Mutations in a minibinder against an insect BAH domain-containing protein

The surface covered by this binder is a stretch of β-sheet with one strand open to backbone pairing, flanked by aromatic and aliphatic side chains from neighbouring strands and loops. It belongs to a BAH domain-containing protein from Endopterygota, and the sequence shown may be a single domain of it.

Target: MKHLFQLVGAPCGQHGQYTFYKAIRLTGPKEKIVAIGDFFFVRVWQDSELVSIGELQLLWTDRVSDQTLVSLRLYFLPENTPDGRSQHGEVRFELFT

Starting binder, 63 residues: GPSEKYLEAIRKVTPMSKEEFKKYFKEKIEKGKKEGYDSLIVTIGYNKDGEIVSMLVHPSLDQ

Computed backbone of the complex, before any changes:
């Protein structure tokens, strides 16, 4: 499993086939719970120096397609140099593996 | 709950392979930077195994 995460908490809404949630547990070296409206660092590409800030917008499941869906706003940050000593904060989510 | 506008956008989330998404996302990032946007809205759908199976990028701003 490449991107293992879990919806946490009770459902907070429903609209037809969609069930909405307030938070997710991001699994990895350091587990973190992210709630709607929280900000966290996102690595867009595997092995990329490009890191963005993500803001969690919406979490839901679709019982028809059997998917878990995440909507986030990605803010652009200036890229660091390839040899850059600069590190952003701890990455919580990798968009691609 | 989500607005009707957001629900409409959710319905537009479509099946897309990982490679299709990588290309699509890169193009949307470059377009957004050229147009002066500071952010994009990205929706990603995962199957039970945690694989990306659908997505949509919304380059719109609240303007």
């Amino acid at each position: 499993m490449k991107h293992l995460f879990q919806l946490v908490g009770a459902p907070c809404g429903q609209h037809g086939q969609y069930t909405f949630y307030k938070a997710i547990r991001l699994t990895g070296p350091k587990e973190k719970i992210v709630a709607i409206g929280d900000f966290f660092f996102v690595r867009v590409w595997q092995d990329s120096e490009l890191v963005s800030i993500g803001e969690l917008q919406l979490l839901w499941t679709d019982r028809v397609s059997d998917q878990t869906l995440v909507s986030l706003r990605l803010y652009f940050l200036p890229e660091n140099t390839p040899d850059g000593r600069s590190q952003h904060g701890e990455v919580r989510f990798e968009l691609f593996t | 709950g989500p607005s009707e506008k957001y629900l409409e956008a959710i319905r537009k989330v479509t099946p897309m392979s990982k490679e299709e998404f990588k290309k699509y996302f890169k193009e949307k990032i470059e377009k957004g930077k050229k147009e002066g946007y500071d952010s994009l809205i990205v929706t990603i759908g995962y199957n039970k195994d945690g694989e990306i199976v659908s997505m949509l990028v919304h380059p719109s701003l609240d303007q």

The binder's first strand and the loop before it, D38 to Y46, pair with the target's backbone from F76 back to T68. The first helix lies near target Y18, L58 and W60, and the second faces target W45, F76 and F96. All structures here are predictions, and every change in binding is calculated from them rather than measured. Mutations always refer to the binder.

1. S54Y+S60P changes a second-strand serine that hydrogen-bonds to target Q67 and a loop serine with no lasting contact. Predicted affinity rises over that of the starting binder, and both mutations are carried forward. Y54 only grazes target Q67 and L69, while P60 rests against target R73. The proline may add contact and stiffen its loop, but this mutant cannot separate the two changes.

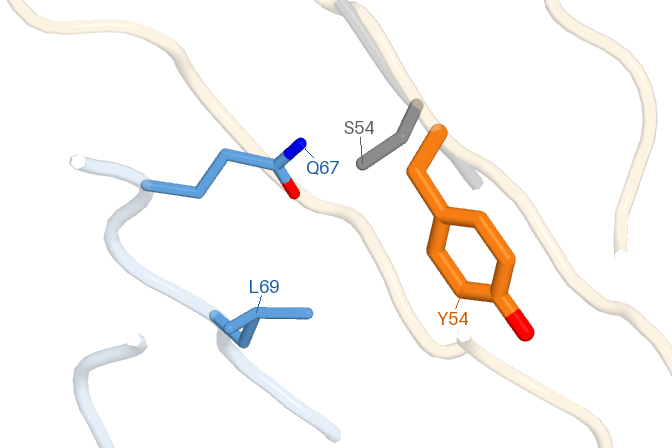
S54Y beside target Q67 and L69, with the old side chain gray, the new one orange and target residues blue. Here and below, any dashes link polar atoms that lie close in one sampled model; a bond that most other predictions lack is treated as absent in the text.

2. K22I+I41Y replaces a second-helix lysine lying against target W45 and F96, and a first-strand isoleucine touching target R73. The calculation rates the mutant about level with the best design so far, and it is set aside. I22 adds target V44, while Y41 reaches target Q57 and hydrogen-bonds to R73. Losses elsewhere, including the contact of binder F25 with target W45, may offset these gains.

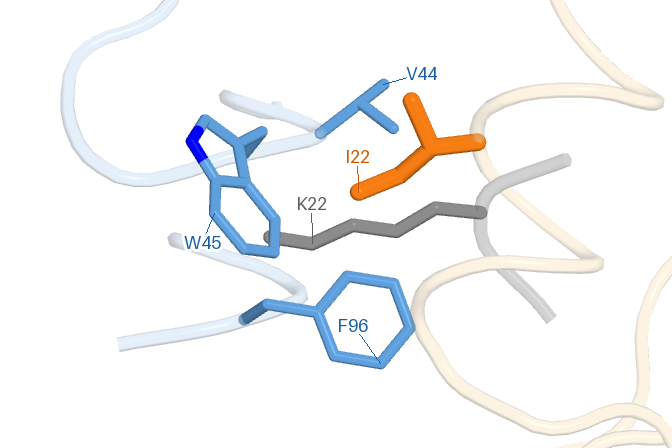
K22I with target V44, W45 and F96, the old binder superimposed on the new pose.

3. G32Y+I41T alters a second-helix glycine that just brushes target F76, along with the isoleucine on target R73. Predicted affinity hardly moves, and neither mutation is kept. Y32 settles against target F76 as binder I29 loses it, and T41 makes only glancing contacts. The tyrosine seems to exchange one contact for another.

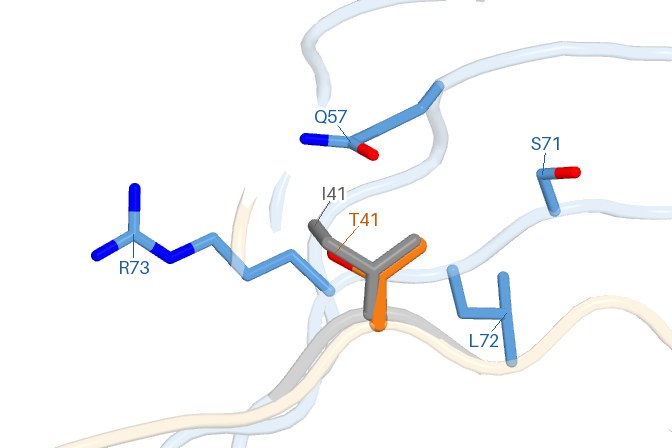
I41T with target Q57, S71, L72 and R73.

4. F25V+I29A shortens two side chains of the second helix. F25 sits among target V44, W45, L74, L95 and F96, and I29 touches target F76. The pair is expected to hurt binding and is dropped. A29 still reaches target F76, but V25 retains only W45. Poorer filling of this hydrophobic patch, or valine's low helix propensity, could contribute, though neither mutation is tested alone.

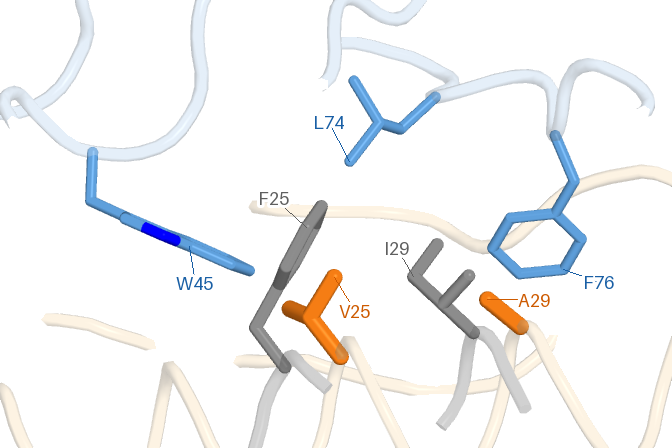
F25V+I29A with target W45, L74 and F76, the old binder superimposed on the new pose.

5. Y46L acts at the end of the first strand, where tyrosine contacts target F5 and F93, pairs with the backbone of T68 and hydrogen-bonds to that of L95. The mutant is a poorer predicted binder and is not kept. Leucine preserves the pairing and touches target H3 and F5, but gives up F93 and the bond to L95. A long, flat ring probably suits this aromatic corner better than a branched chain.

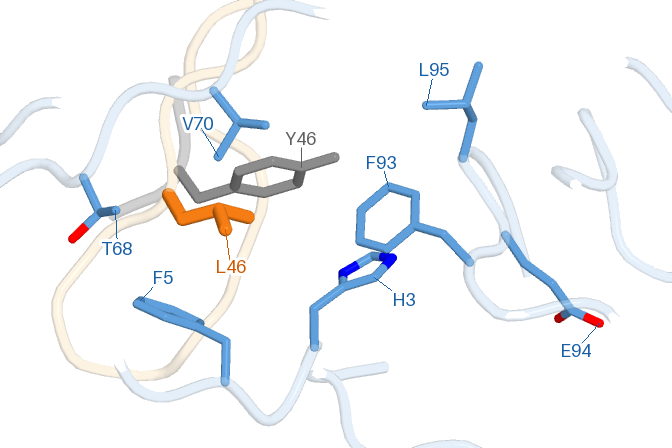
Y46L with target H3, F5, T68, V70, F93, E94 and L95.

6. F25W+S39M enlarges the phenylalanine in the hydrophobic patch and replaces a first-strand serine that touches target Y75 and hydrogen-bonds to R73. The predicted effect is negative, so both are discarded. W25 reaches target L50 but leaves V44, L95 and F96, while M39 keeps its neighbours without the hydrogen bond. The binder also shifts on the target, perhaps to accommodate the extra bulk.

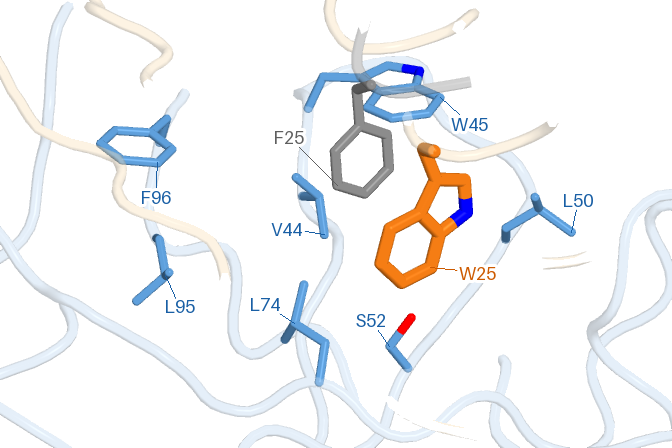
F25W with target V44, W45, L50, S52, L74, L95 and F96.

7. Y6E+F21A removes two rings: Y6 in the first helix, now without a stable contact, and F21 in the second, which leans on target F96. The pair is favored by the calculation and joins the best design so far. E6 finds no steady partner, and A21 scarcely reaches target F96. Elsewhere, binder D62 replaces D38 in a salt bridge to target R73. The local contacts do not explain the gain.

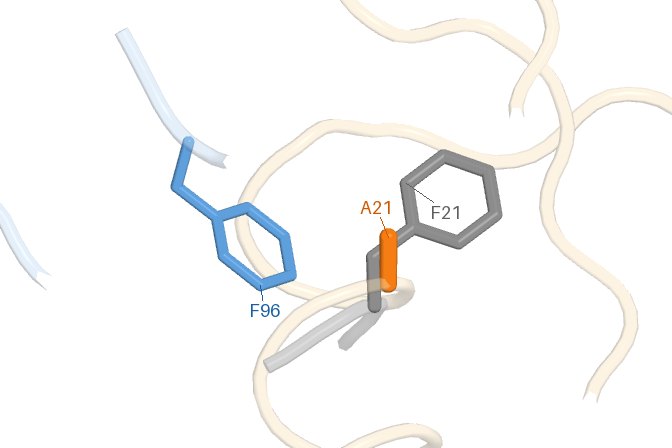
F21A beside target F96.

8. F25W+S39E puts tryptophan in place of the phenylalanine in the hydrophobic patch, and glutamate in place of the serine bonded to target R73. Predicted affinity falls sharply, and the mutant is rejected. E39 forms a salt bridge with target R73, but W25 loses target L95 and F96, and binder P60 comes away from R73. The new charge pair apparently cannot make up for disturbed packing, although either mutation could be responsible.

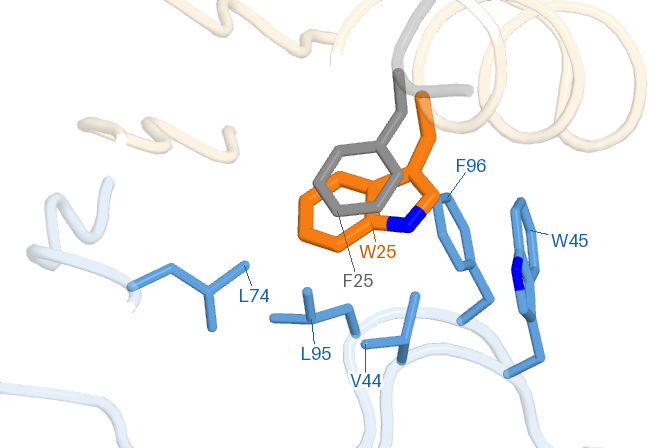
F25W with target V44, W45, L74, L95 and F96.

9. P2L+I10V changes a proline near the N-terminus that touches target F20, and a first-helix isoleucine on target W60. The predicted effect is about neutral, and the best design so far stands. L2 adds target L58, and V10 stays on W60. This side of the interface appears to accept hydrophobic groups of differing size.

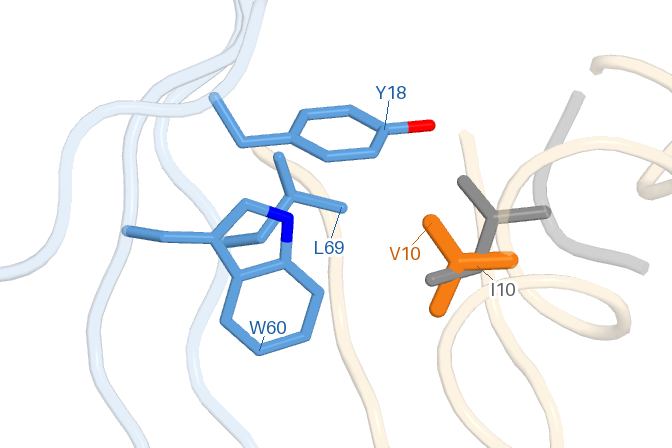
I10V with target Y18, W60 and L69.

10. K18L+I44N replaces a second-helix lysine that touches target F96 and bonds to the backbone of T97, and a first-strand isoleucine that pairs with target V70 and lies against L95. The mutant is strongly disfavored by the calculation and is dropped. No reliable bound arrangement emerges, so new contacts cannot be assigned. Asparagine, polar and a poor strand former, may unsettle the pairing, but K18L could share the blame.

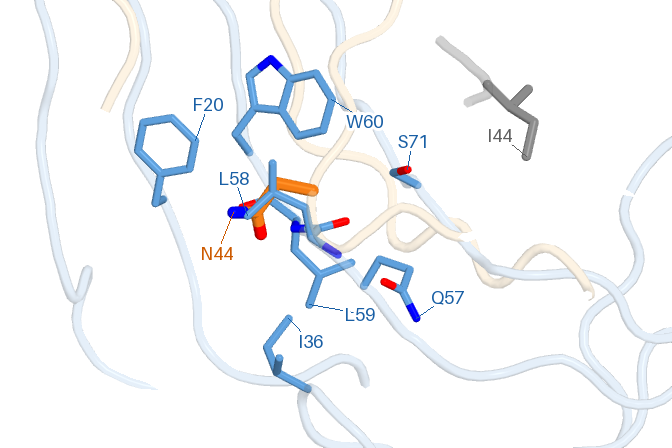
I44N, with the mutant superimposed on the earlier design's pose, and target F20, I36, Q57, L58, L59, W60 and S71.

11. G1V+F25M alters the N-terminal glycine, which has no regular partner, and the phenylalanine in the hydrophobic patch. The result is a poorer predicted binder, and neither change is retained. V1 remains free, while M25 keeps the patch contacts except target L74. A flexible methionine may cost more to hold in place, though an effect of G1V is not excluded.

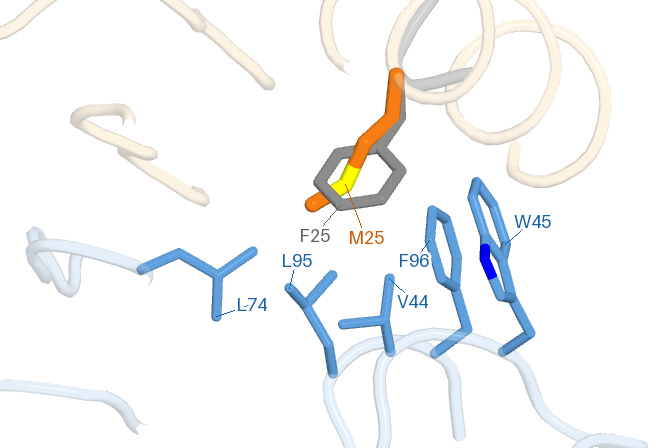
F25M with target V44, W45, L74, L95 and F96.

12. E4V+V42L changes a first-helix glutamate without lasting contacts and a first-strand valine that pairs with target L72 and touches L74. Predicted affinity is essentially unchanged, and the mutant is set aside. V4 stays clear of the target, while L42 keeps the pairing and adds side-chain contact with target L72 and L95. There seems to be room for leucine, with no evident reward for filling it.

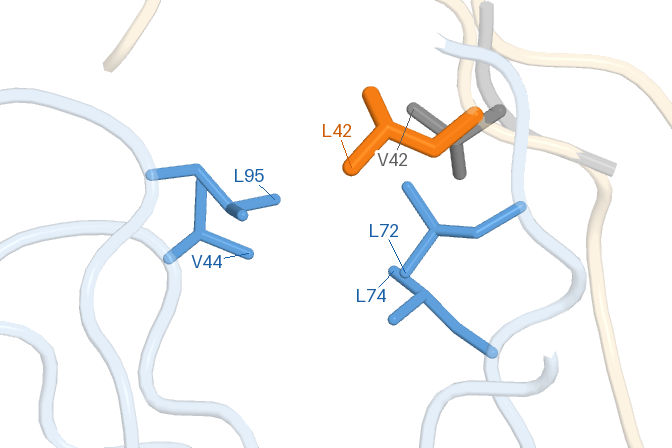
V42L with target V44, L72, L74 and L95.

13. F25L changes only the ring that sits among target V44, W45, L74, L95 and F96. The calculation shows no clear preference, so phenylalanine stays. L25 retains just target W45 and F96, which means that lost contacts alone cannot explain the other mutants at this position. Leucine may suffice because it is compact, hydrophobic and comfortable in a helix, and the others all carry a second mutation.

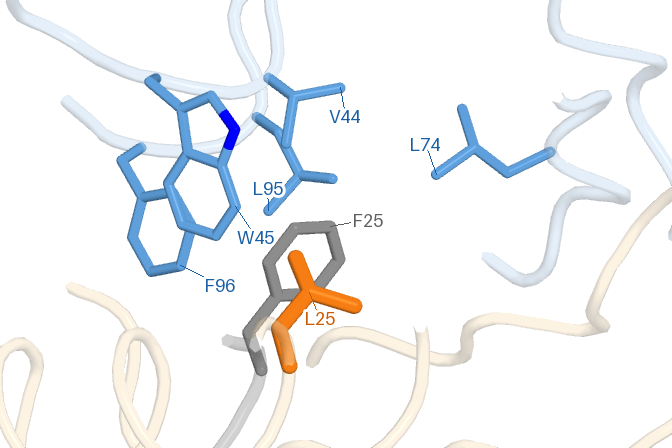
F25L with target V44, W45, L74, L95 and F96.

14. A21F+Y46L restores the ring where alanine grazes target F96, and replaces the tyrosine that meets target F5, F93 and the L95 backbone. Predicted affinity falls, and the pair is discarded. F21 again leans on target F96. L46 touches target L4 and F5 and still pairs with T68, but loses F93 and L95. The result resembles mutant 5, suggesting that losing the tyrosine is enough to account for it.

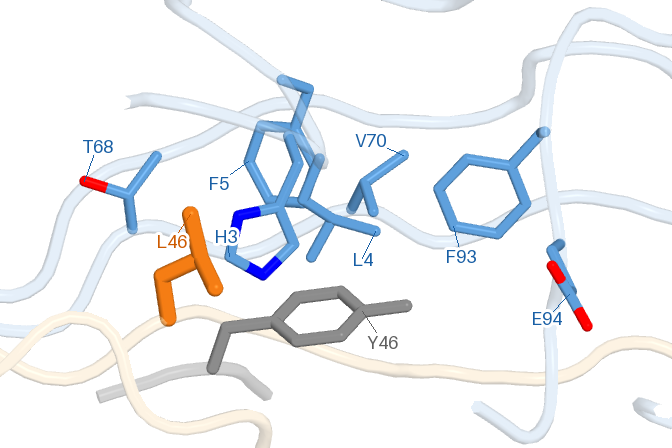
Y46L with target H3, L4, F5, T68, V70, F93 and E94.

15. I10V alone trims the first-helix isoleucine resting on target W60. It is expected neither to help nor to hurt, and is not adopted. V10 touches both target Y18 and W60. As in mutant 9, the extra carbon of isoleucine appears dispensable.

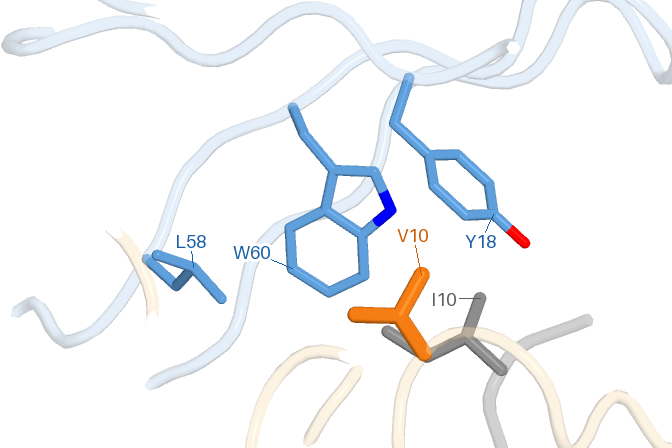
I10V with target Y18, L58 and W60, the old binder superimposed on the new pose.

16. Y37F removes the hydroxyl from a loop tyrosine at the fringe of target F76. Predicted binding stays about the same, and tyrosine is retained. F37 is just as peripheral, so the hydroxyl probably contributes little to recognition.

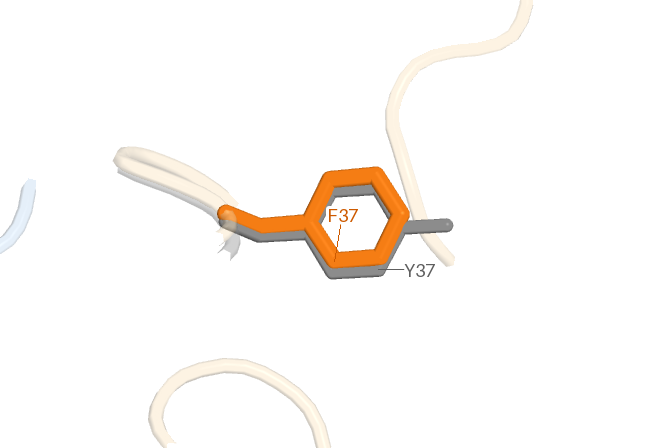
Y37F, with no target residue near enough to be drawn.

17. K18Q+Y54F changes the lysine that meets target F96 and the T97 backbone, and the tyrosine that now rests on target L69. The calculation puts the mutant on a par with the best design so far, which remains in place. Q18 keeps the bond to target T97 but leaves F96, and F54 touches target Q67 and L69. Neither the lysine's charge nor the tyrosine's hydroxyl seems essential.

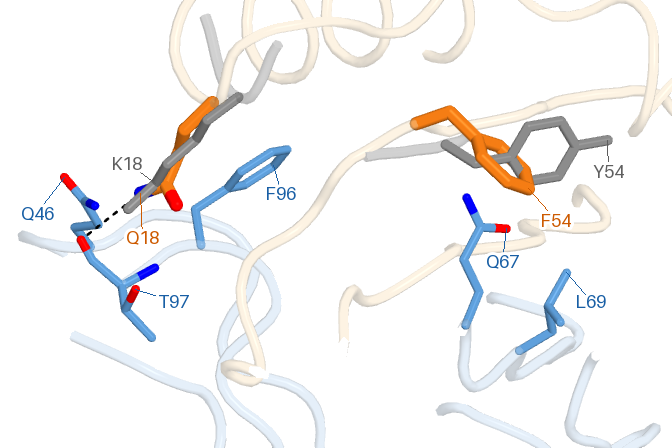
K18Q+Y54F with target Q46, Q67, L69, F96 and T97.

18. Y54S returns the second-strand tyrosine lying on target L69 to the starting serine. The predicted effect is positive, and the mutation is kept. S54 regains its hydrogen bond to target Q67, suggesting that a small polar partner for this amide is worth more than a ring against L69. By inference, the gain in mutant 1 comes from S60P, although the background differs.

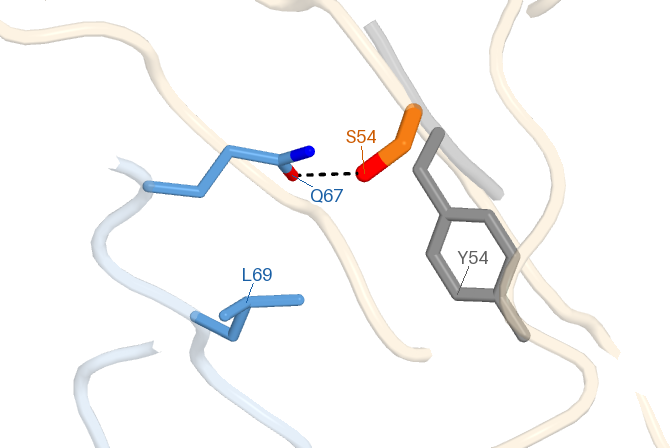
Y54S beside target Q67 and L69.

Mutant 18 is the best design overall. It differs from the start by Y6E+F21A+S60P and is a far better predicted binder, with a confidently modelled interface.

Final binder: GPSEKELEAIRKVTPMSKEEAKKYFKEKIEKGKKEGYDSLIVTIGYNKDGEIVSMLVHPPLDQ

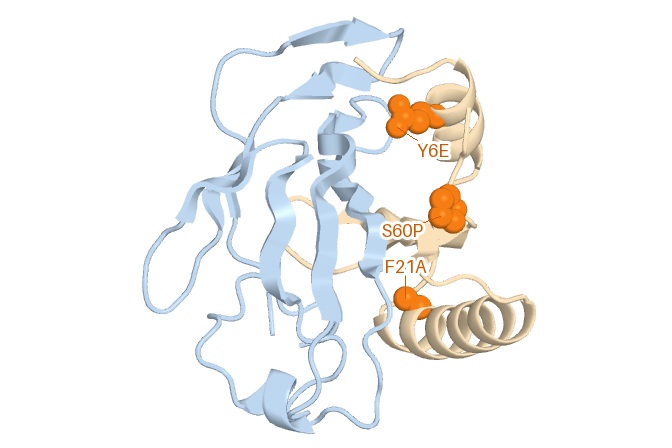
The whole final complex, with the target pale blue, the binder pale orange and the side chains that differ from the start as orange spheres.

The predictions favor a binder that extends the target's sheet through binder residues 38 to 46 and covers the hydrophobic surface on either side. Along that strand they favor nonpolar side chains at 42 and 44, and tyrosine over leucine at 46, beside target H3 and F5. The ring may be what matters there, since its hydrogen bond to target L95 is absent from the final complex. Binder position 25 is best served by phenylalanine or leucine against target W45 and F96, and position 10 accepts isoleucine or valine against target W60. At the edges, the preferred design has serine at 39 bonding to target R73, serine at 54 bonding to target Q67, and proline at 60 resting on R73. It needs no ring at binder positions 6 or 21.

The calculation disfavors mutants with valine, methionine or tryptophan at binder position 25, a long side chain at 39, or asparagine at 44, though each of these is seen only alongside another mutation. Added hydrophobic contact at binder positions 2, 22, 32 and 42 brings no predicted gain in the pairs tried. On this surface, the predictions favor intact strand pairing and well-fitted side chains over extra bulk.